# Fitting a nanobody to dynein light chain roadblock

The starting design is a nanobody that rests mainly on its CDR2 and CDR3 loops, laid across a helix and neighboring strands of its target, dynein light chain roadblock from Rhabditida.

Target sequence: MADVEETIKRIQAQKGVVGVIVMDSLGRAIRSTLDEEATNQHSTLLQQLCDKTRGVIRELDASNDLTFVRIRTKKNEIMIVPDRDYLLAVFENLAS

Starting nanobody: QVQLVESGGGMVQPGGSLRLSCAASGFTISGAFMSWVRRAPGKGPEWVSDIYFNDLFIYYADSVKGRFTISRDNAKNTLYLQMNSLKPEDTALYYCVKLPGLLSRDEESWGQGTQVTVSS

Here is the predicted structure of the unmutated complex.
Amino acid sequence: MADVEETIKRIQAQKGVVGVIVMDSLGRAIRSTLDEEATNQHSTLLQQLCDKTRGVIRELDASNDLTFVRIRTKKNEIMIVPDRDYLLAVFENLAS
Amino acid sequence: QVQLVESGGGMVQPGGSLRLSCAASGFTISGAFMSWVRRAPGKGPEWVSDIYFNDLFIYYADSVKGRFTISRDNAKNTLYLQMNSLKPEDTALYYCVKLPGLLSRDEESWGQGTQVTVSS
Repeated sequence: MADVEETIKRIQAQKGVVGVIVMDSLGRAIRSTLDEEATNQHSTLLQQLCDKTRGVIRELDASNDLTFVRIRTKKNEIMIVPDRDYLLAVFENLAS
Repeated sequence: QVQLVESGGGMVQPGGSLRLSCAASGFTISGAFMSWVRRAPGKGPEWVSDIYFNDLFIYYADSVKGRFTISRDNAKNTLYLQMNSLKPEDTALYYCVKLPGLLSRDEESWGQGTQVTVSS
């Protein structure tokens, strides 16, 4: 049986991954491995960032489309991947 | 209809190399979650490697890390597993698996497998 929980477990089990959020196109978290407060803060902001970034890419070249955003911060890396009507956010340690 | 056809298995001595191929049809491999899974005699399935979102997320089981490399050729709609430094414990039937996407209710799709036998 295929569902989002199995996919998230596989991603979360990888070395360096400390969190996973799946969210809809409106930034509402559908599934998360983070606590509720962190999930709500991140999901809304990351969805908005992804939408704005996608808009920039399409304005620069209408035949192009955003495939992912990788953000490195002082504390971690965040990978944001749009997938049709959903967004995946993966949080990783700064291991290297 | 989703079809996955594995090839490239065979007998090889310890330390040898093999490259497995998985020809996919009925879907576009670049957008799919793909995996290699192996089943040794008398044992349950062991997930060997995953590749998500083209090549953005690539993961390996600890038992094969550094020796195996998953990749795909989107133009040929084909998934690969390069296996180097093979050991007898790598002996198994290797399956190419299409995993469901996020929030999909579809079931996993499995190939029929290709046999890899590592023995002296």

The binder's Phe53, Leu56 and Phe57 cover a largely hydrophobic patch around target Met79 and Val81, while its Leu102 and Leu103 reach target Val22 and Ile30, respectively. At the helix, binder Asp50 forms a salt bridge with target Arg10. Numbering is sequential along each chain and follows no antibody scheme.

Every structure and binding effect here is computed, and nothing has been measured. Each variant is built on the best design so far, called the baseline.

## The hydrophobic faces of CDR2 and CDR3

What happens with p.Tyr52Phe/p.Phe57Leu/p.Leu103Phe? Binder Tyr52 touches target Ile11, Phe57 covers target Met79, Val81 and Val90, and Leu103 meets target Val4, Ile30 and Tyr86. Computed binding goes down, and the baseline stays. The variant cannot be placed reliably on the target, so no contact explains the loss.

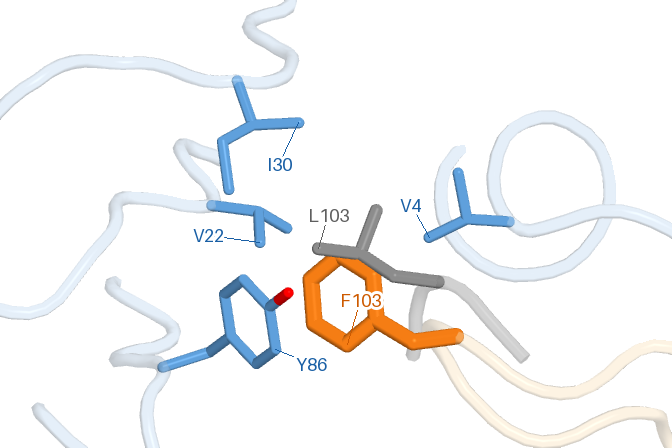
Binder p.Leu103Phe beside target Val4, Ile30 and Tyr86, with the old side chain gray, the new one orange and target residues blue. Throughout, dashed lines are the polar contacts of just the one model drawn; the description keeps to bonds found in a majority of the models.

How does p.Tyr59Phe/p.Leu103Ile/p.Ser104Asn fare? Besides reshaping Leu103, it alters Tyr59, which lies against target Gln14, and Ser104, which grazes target Asp3. Predicted affinity is essentially unchanged, and the mutations are not kept. They may be tolerated, but the binding geometry is too uncertain to say how.

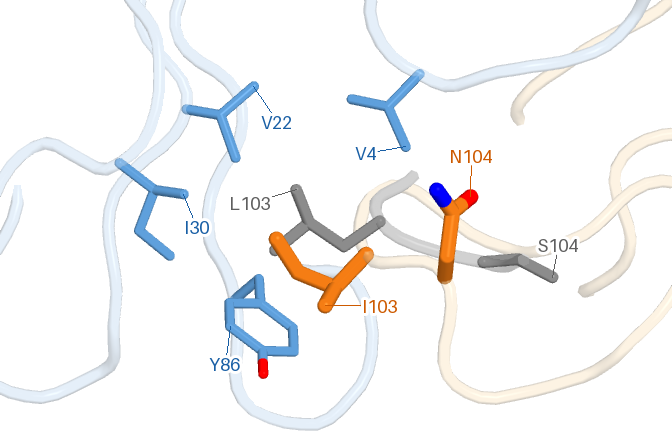
Binder p.Leu103Ile/p.Ser104Asn with target Val4, Val22, Ile30 and Tyr86.

What about p.Phe57Tyr/p.Leu99Ile/p.Ser104Thr? Binder Phe57 sits on the hydrophobic strands, while Leu99 and Ser104 only brush target Arg10 and Asp3. The combination is expected to reduce affinity and yields no dependable pose. Burying a hydroxyl among nonpolar side chains could be costly, though that mutation is not tested alone.

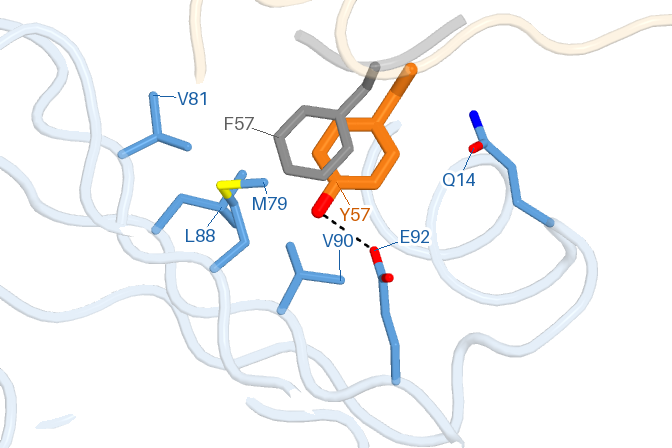
Binder p.Phe57Tyr with target Met79, Val81 and Val90.

Binder Phe53 rests on target Val81, Asp83 and Leu88, and Leu99 skirts target Arg10. What follows from p.Phe53Met/p.Leu99Gln? Computed binding falls. A flexible chain may replace a flat ring poorly, but with a second mutation and an unresolved pose, that is conjecture.

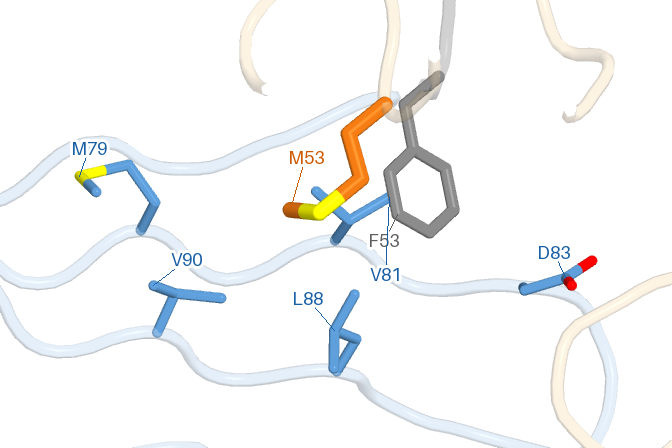
Binder p.Phe53Met with target Val81, Asp83 and Leu88.

What does p.Asp50Glu/p.Leu103Met do, lengthening both the acid paired with target Arg10 and the side chain on target Val4, Ile30 and Tyr86? Computed binding holds about level, so the baseline stands. Glu50 keeps the salt bridge, Met103 loses target Ile30, and binder Trp47 leaves target Arg10. Preserving charge and hydrophobic character may be enough to absorb these changes.

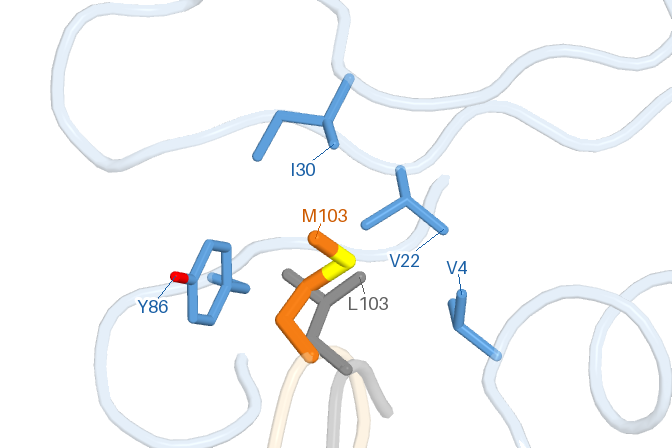
Binder p.Leu103Met with target Val4, Ile30 and Tyr86.

Binder Ser104 hardly reaches target Asp3, and Asp106 has no lasting partner on the target. Where does p.Ser104Phe/p.Asp106Leu lead? Expected affinity stays much the same, and neither mutation is retained. Phe104 now meets target Val4 and Ile30, and binder Leu102 gains target Asp83, while binder Leu56 loses target Val81. Added contact need not mean better predicted binding.

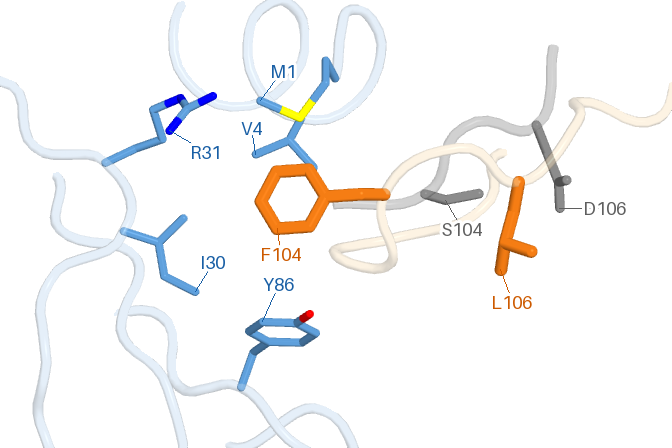
Binder p.Ser104Phe/p.Asp106Leu with target Val4, Ile30 and Tyr86.

## CDR2 over the target's strands

What does p.Phe57Leu do alone, replacing the ring that covers target Met79, Val81 and Val90? Computed binding goes up sharply, and this variant becomes the baseline. Leu57 keeps only target Met79, and binder Leu56 lets go of target Met79 and Val81. Elsewhere, binder Ser35 gains a hydrogen bond to target Arg10, Trp47 moves from that arginine to target Gln14, and Tyr59 reaches target Val17.

The smaller side chain probably lets the nanobody settle better against the helix. Its benefit was evidently masked earlier by p.Tyr52Phe, p.Leu103Phe or both.

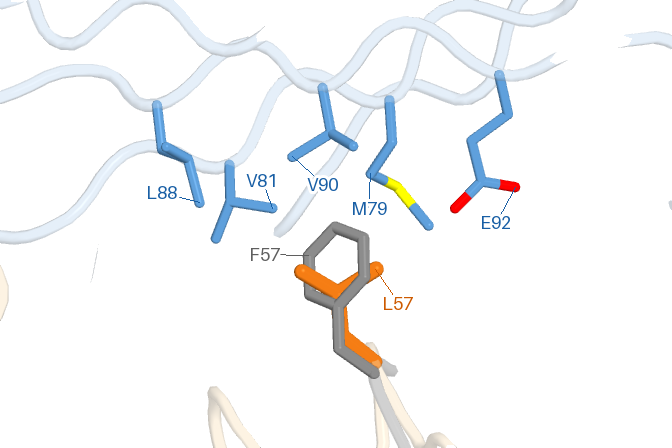
Binder p.Phe57Leu with target Met79, Val81 and Val90.

Binder Leu56 now touches only target Phe68, and Glu108 lies at the fringe of target Arg10. What comes of p.Leu56Ala/p.Glu108Thr? The pair is expected to enhance affinity and is carried forward. Ala56 still meets target Phe68, Thr108 grazes target Glu6, and binder Tyr52 gains a hydrogen bond to target Arg10, although Leu103 loses target Ile30. Less bulk may again ease the fit, but either mutation could be responsible.

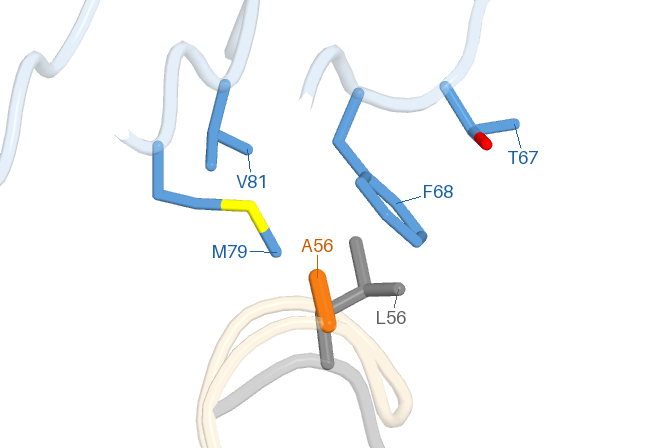
Binder p.Leu56Ala with target Phe68, Met79 and Val81.

## CDR1 and CDR2 around the target's helix

Binder Gly31 makes no sustained contact with the target. What should we expect from p.Gly31Asp? Computed binding drops steeply. Asp31 finds no partner either, while binder Asp50 loses its packing against target Arg10 and Tyr52 its hydrogen bond to it. The effect looks indirect: perhaps this loop, with its present neighbors, needs glycine's backbone freedom.

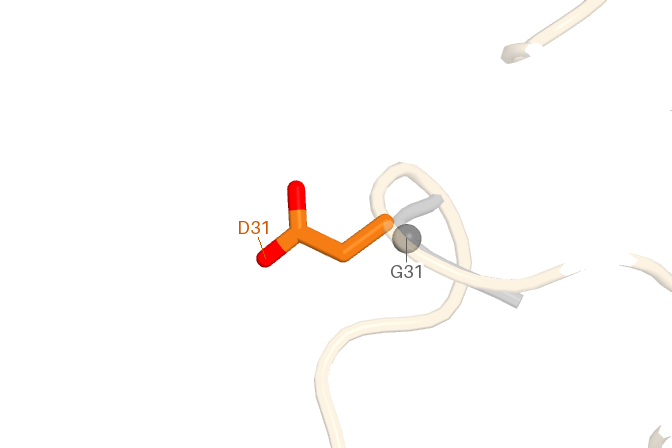
Binder p.Gly31Asp, with no target residue near enough to draw.

Binder Tyr59 lies against target Gln14 and Val17 and hydrogen-bonds to target Glu92. How does p.Tyr59Trp compare? It is expected to reduce affinity. Trp59 keeps the packing and adds target Ile11, but the hydrogen bond disappears, and binder Asp50 and Tyr52 lose packing on the helix. The larger ring apparently cannot make up for the missing hydroxyl and disturbed neighbors.

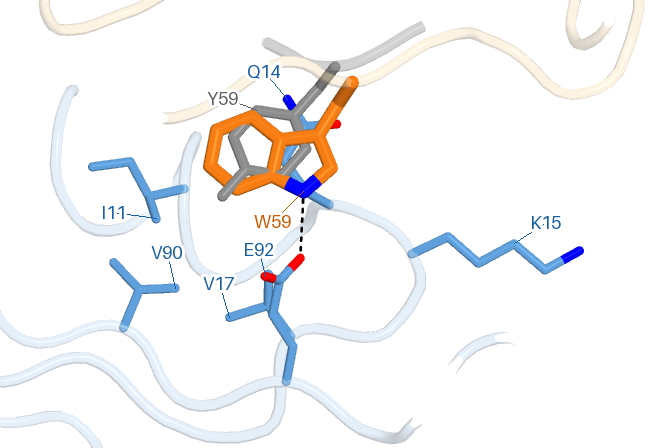
Binder p.Tyr59Trp with target Ile11, Gln14, Val17 and Glu92.

And p.Ser35Tyr, at the serine that hydrogen-bonds to target Arg10? Predicted affinity suffers a large loss, and no trustworthy pose emerges. Both residues carry a hydroxyl, but tyrosine holds it much farther out, on a ring for which there is probably no room.

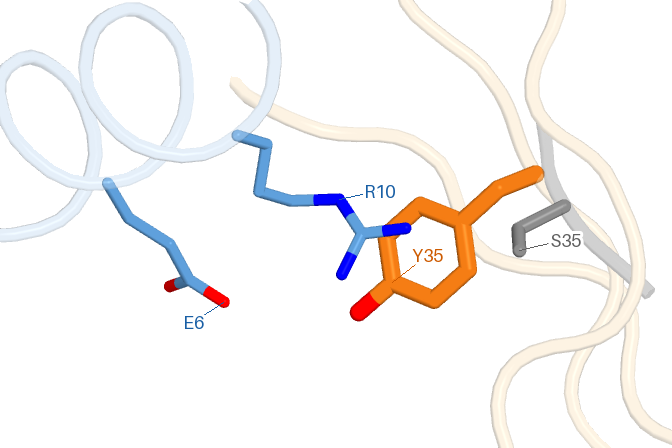
Binder p.Ser35Tyr with target Glu6 and Arg10.

What happens with p.Tyr52Asp/p.Arg105Phe? Binder Tyr52 covers target Thr7 and Ile11 while bonding to target Arg10, and Arg105 leans on target Val4. Computed binding goes far down, leaving the arrangement uncertain. Aspartate could in principle pair with arginine, but it lacks the ring's packing surface. That may matter here, as may the change at 105.

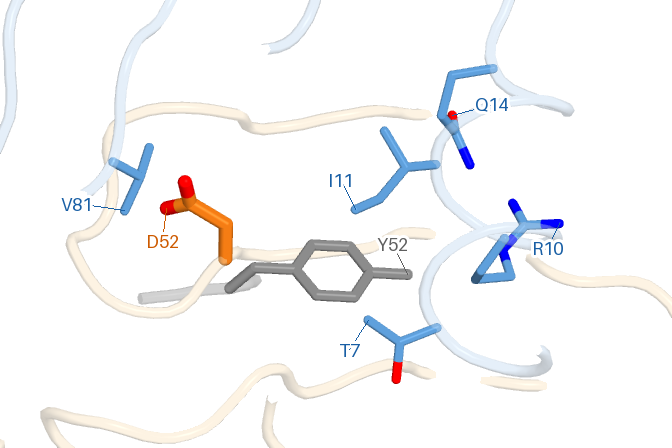
Binder p.Tyr52Asp with target Thr7, Arg10 and Ile11.

How about p.Asp50Leu/p.Tyr52Ile/p.Leu57Met? Binder Asp50 and Tyr52 both hold target Arg10, Asp50 also hydrogen-bonds to target Gln14, and Leu57 touches target Met79. The set is expected to reduce affinity greatly. No reliable structure shows why, although leucine and isoleucine side chains cannot supply the polar bonds that the arginine had.

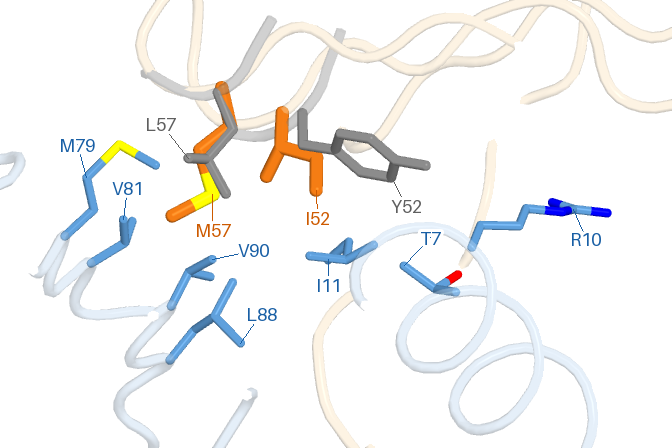
Binder p.Tyr52Ile/p.Leu57Met with target Arg10, Ile11 and Met79.

## CDR3 and the rim of the interface

Binder Ala56 touches target Phe68, the Pro100 backbone hydrogen-bonds to target Thr7, and Leu102 sits on target Val22. What does p.Ala56Val/p.Pro100Ala/p.Leu102Ile bring? Computed binding declines heavily, and the nanobody shifts. Val56 moves to target Met79, Ala100 brushes target Arg84, and Ile102 meets target Asp83 and Leu88. Binder Phe33, Ser35 and Trp47 lose their hold on target Thr7, Arg10 and Gln14, which likely outweighs the new contacts.

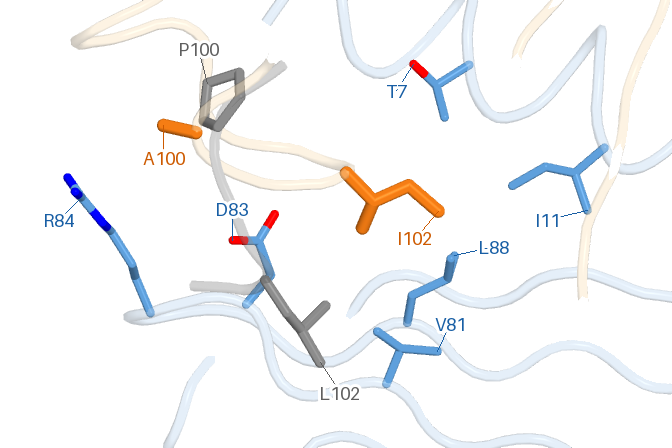
Binder p.Pro100Ala/p.Leu102Ile with target Thr7, Asp83, Arg84 and Leu88, the old binder laid onto the new pose.

What of p.Leu57Val/p.Leu102Ile/p.Ser104Phe? The two leucines touch target Met79 and Val22, and the serine skims target Asp3 and Val4. Expected affinity is much lower, with no convincing placement of the binder. Branching close to the backbone may suit the leucine sites poorly, but these effects cannot be separated.

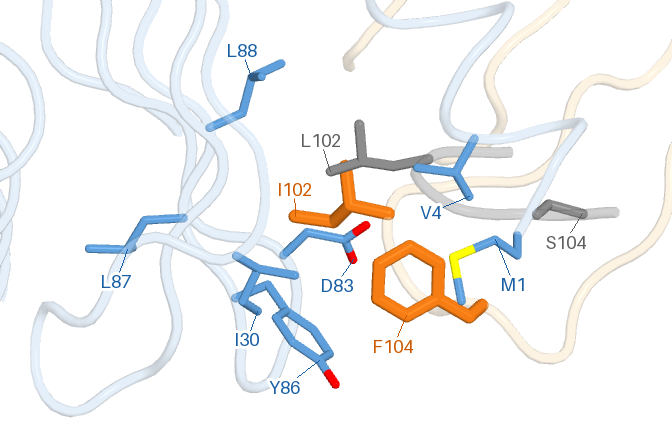
Binder p.Leu102Ile/p.Ser104Phe with target Val4, Ile30, Tyr86 and Leu88.

None of binder Ile29, Gly31 and Asn54 touches the target consistently. What results from p.Ile29Phe/p.Gly31Asp/p.Asn54Gly? Computed binding goes up, and all three join the baseline. Asp31 now forms a salt bridge with target Arg84, while Phe29 and Gly54 make no steady contact. Binder Asp50 keeps its salt bridge but loses its packing on target Arg10 and its bond to target Gln14. Since p.Gly31Asp alone fares so poorly, one or both companions probably reshape the loops so that the acid can reach a partner.

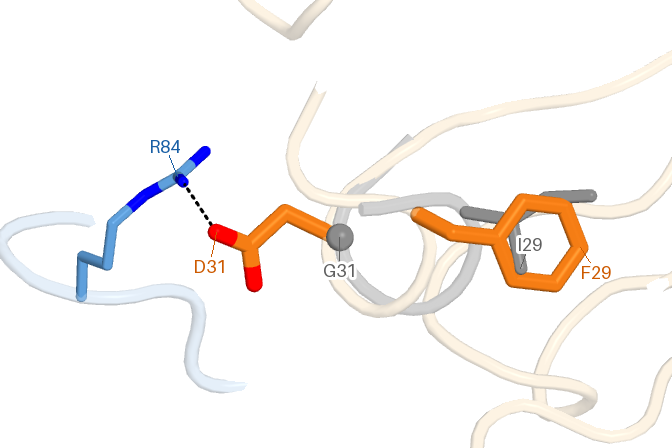
Binder p.Ile29Phe/p.Gly31Asp with target Arg84.

Binder Phe53 still covers target Val81, Asp83 and Leu88, and Leu102 still meets target Val22. How does p.Phe53Val/p.Leu102Met turn out? It is expected to reduce affinity severely. Val53 touches target Phe68 and Val81, while Met102 spreads onto target Thr7 and Leu88. Binder Asp62, Gly101 and Arg105 lose their links to target Lys15, Thr7 and Val4. Removing the ring, crowding CDR3 or both may be to blame.

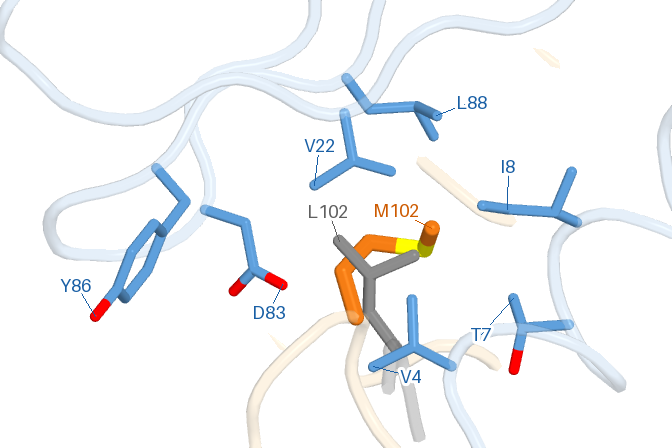
Binder p.Leu102Met with target Thr7, Val22, Asp83 and Leu88.

## The whole interface

The best design carries p.Ile29Phe/p.Gly31Asp/p.Asn54Gly/p.Leu56Ala/p.Phe57Leu/p.Glu108Thr. Its computed binding is far above that of the start, and its interface is modelled with confidence.

Final nanobody: QVQLVESGGGMVQPGGSLRLSCAASGFTFSDAFMSWVRRAPGKGPEWVSDIYFGDALIYYADSVKGRFTISRDNAKNTLYLQMNSLKPEDTALYYCVKLPGLLSRDETSWGQGTQVTVSS

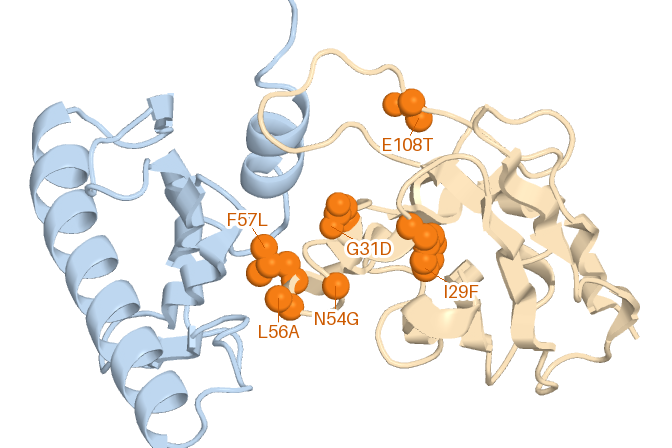
The final complex, with the target pale blue, the binder pale orange and side chains that differ from the start as orange spheres.

So what does this target want? At the helix, the predictions favor polar partners around target Arg10: a small hydroxyl at binder position 35, an acid at 50 and tyrosine at 52. Binder Phe33 and the backbone of Pro100 and Gly101 hold target Thr7, while Tyr59 combines packing with a hydrogen bond to target Glu92.

Over the strands, they favor hydrophobic side chains of well-matched size: phenylalanine at binder position 53, leucine at 57, 102 and 103, and alanine sufficing at 56. Of these, only the preference at 57 is shown by a lone mutation. At the rim, binder Asp31 pairs with target Arg84, but only in the variant that also carries Phe29 and Gly54.

The predictions argue against extra bulk at binder positions 35, 57 and 59, against introducing Asp31 alone, and against combinations that remove the rings at 52 or 53 or trade the hold on the helix for contacts elsewhere.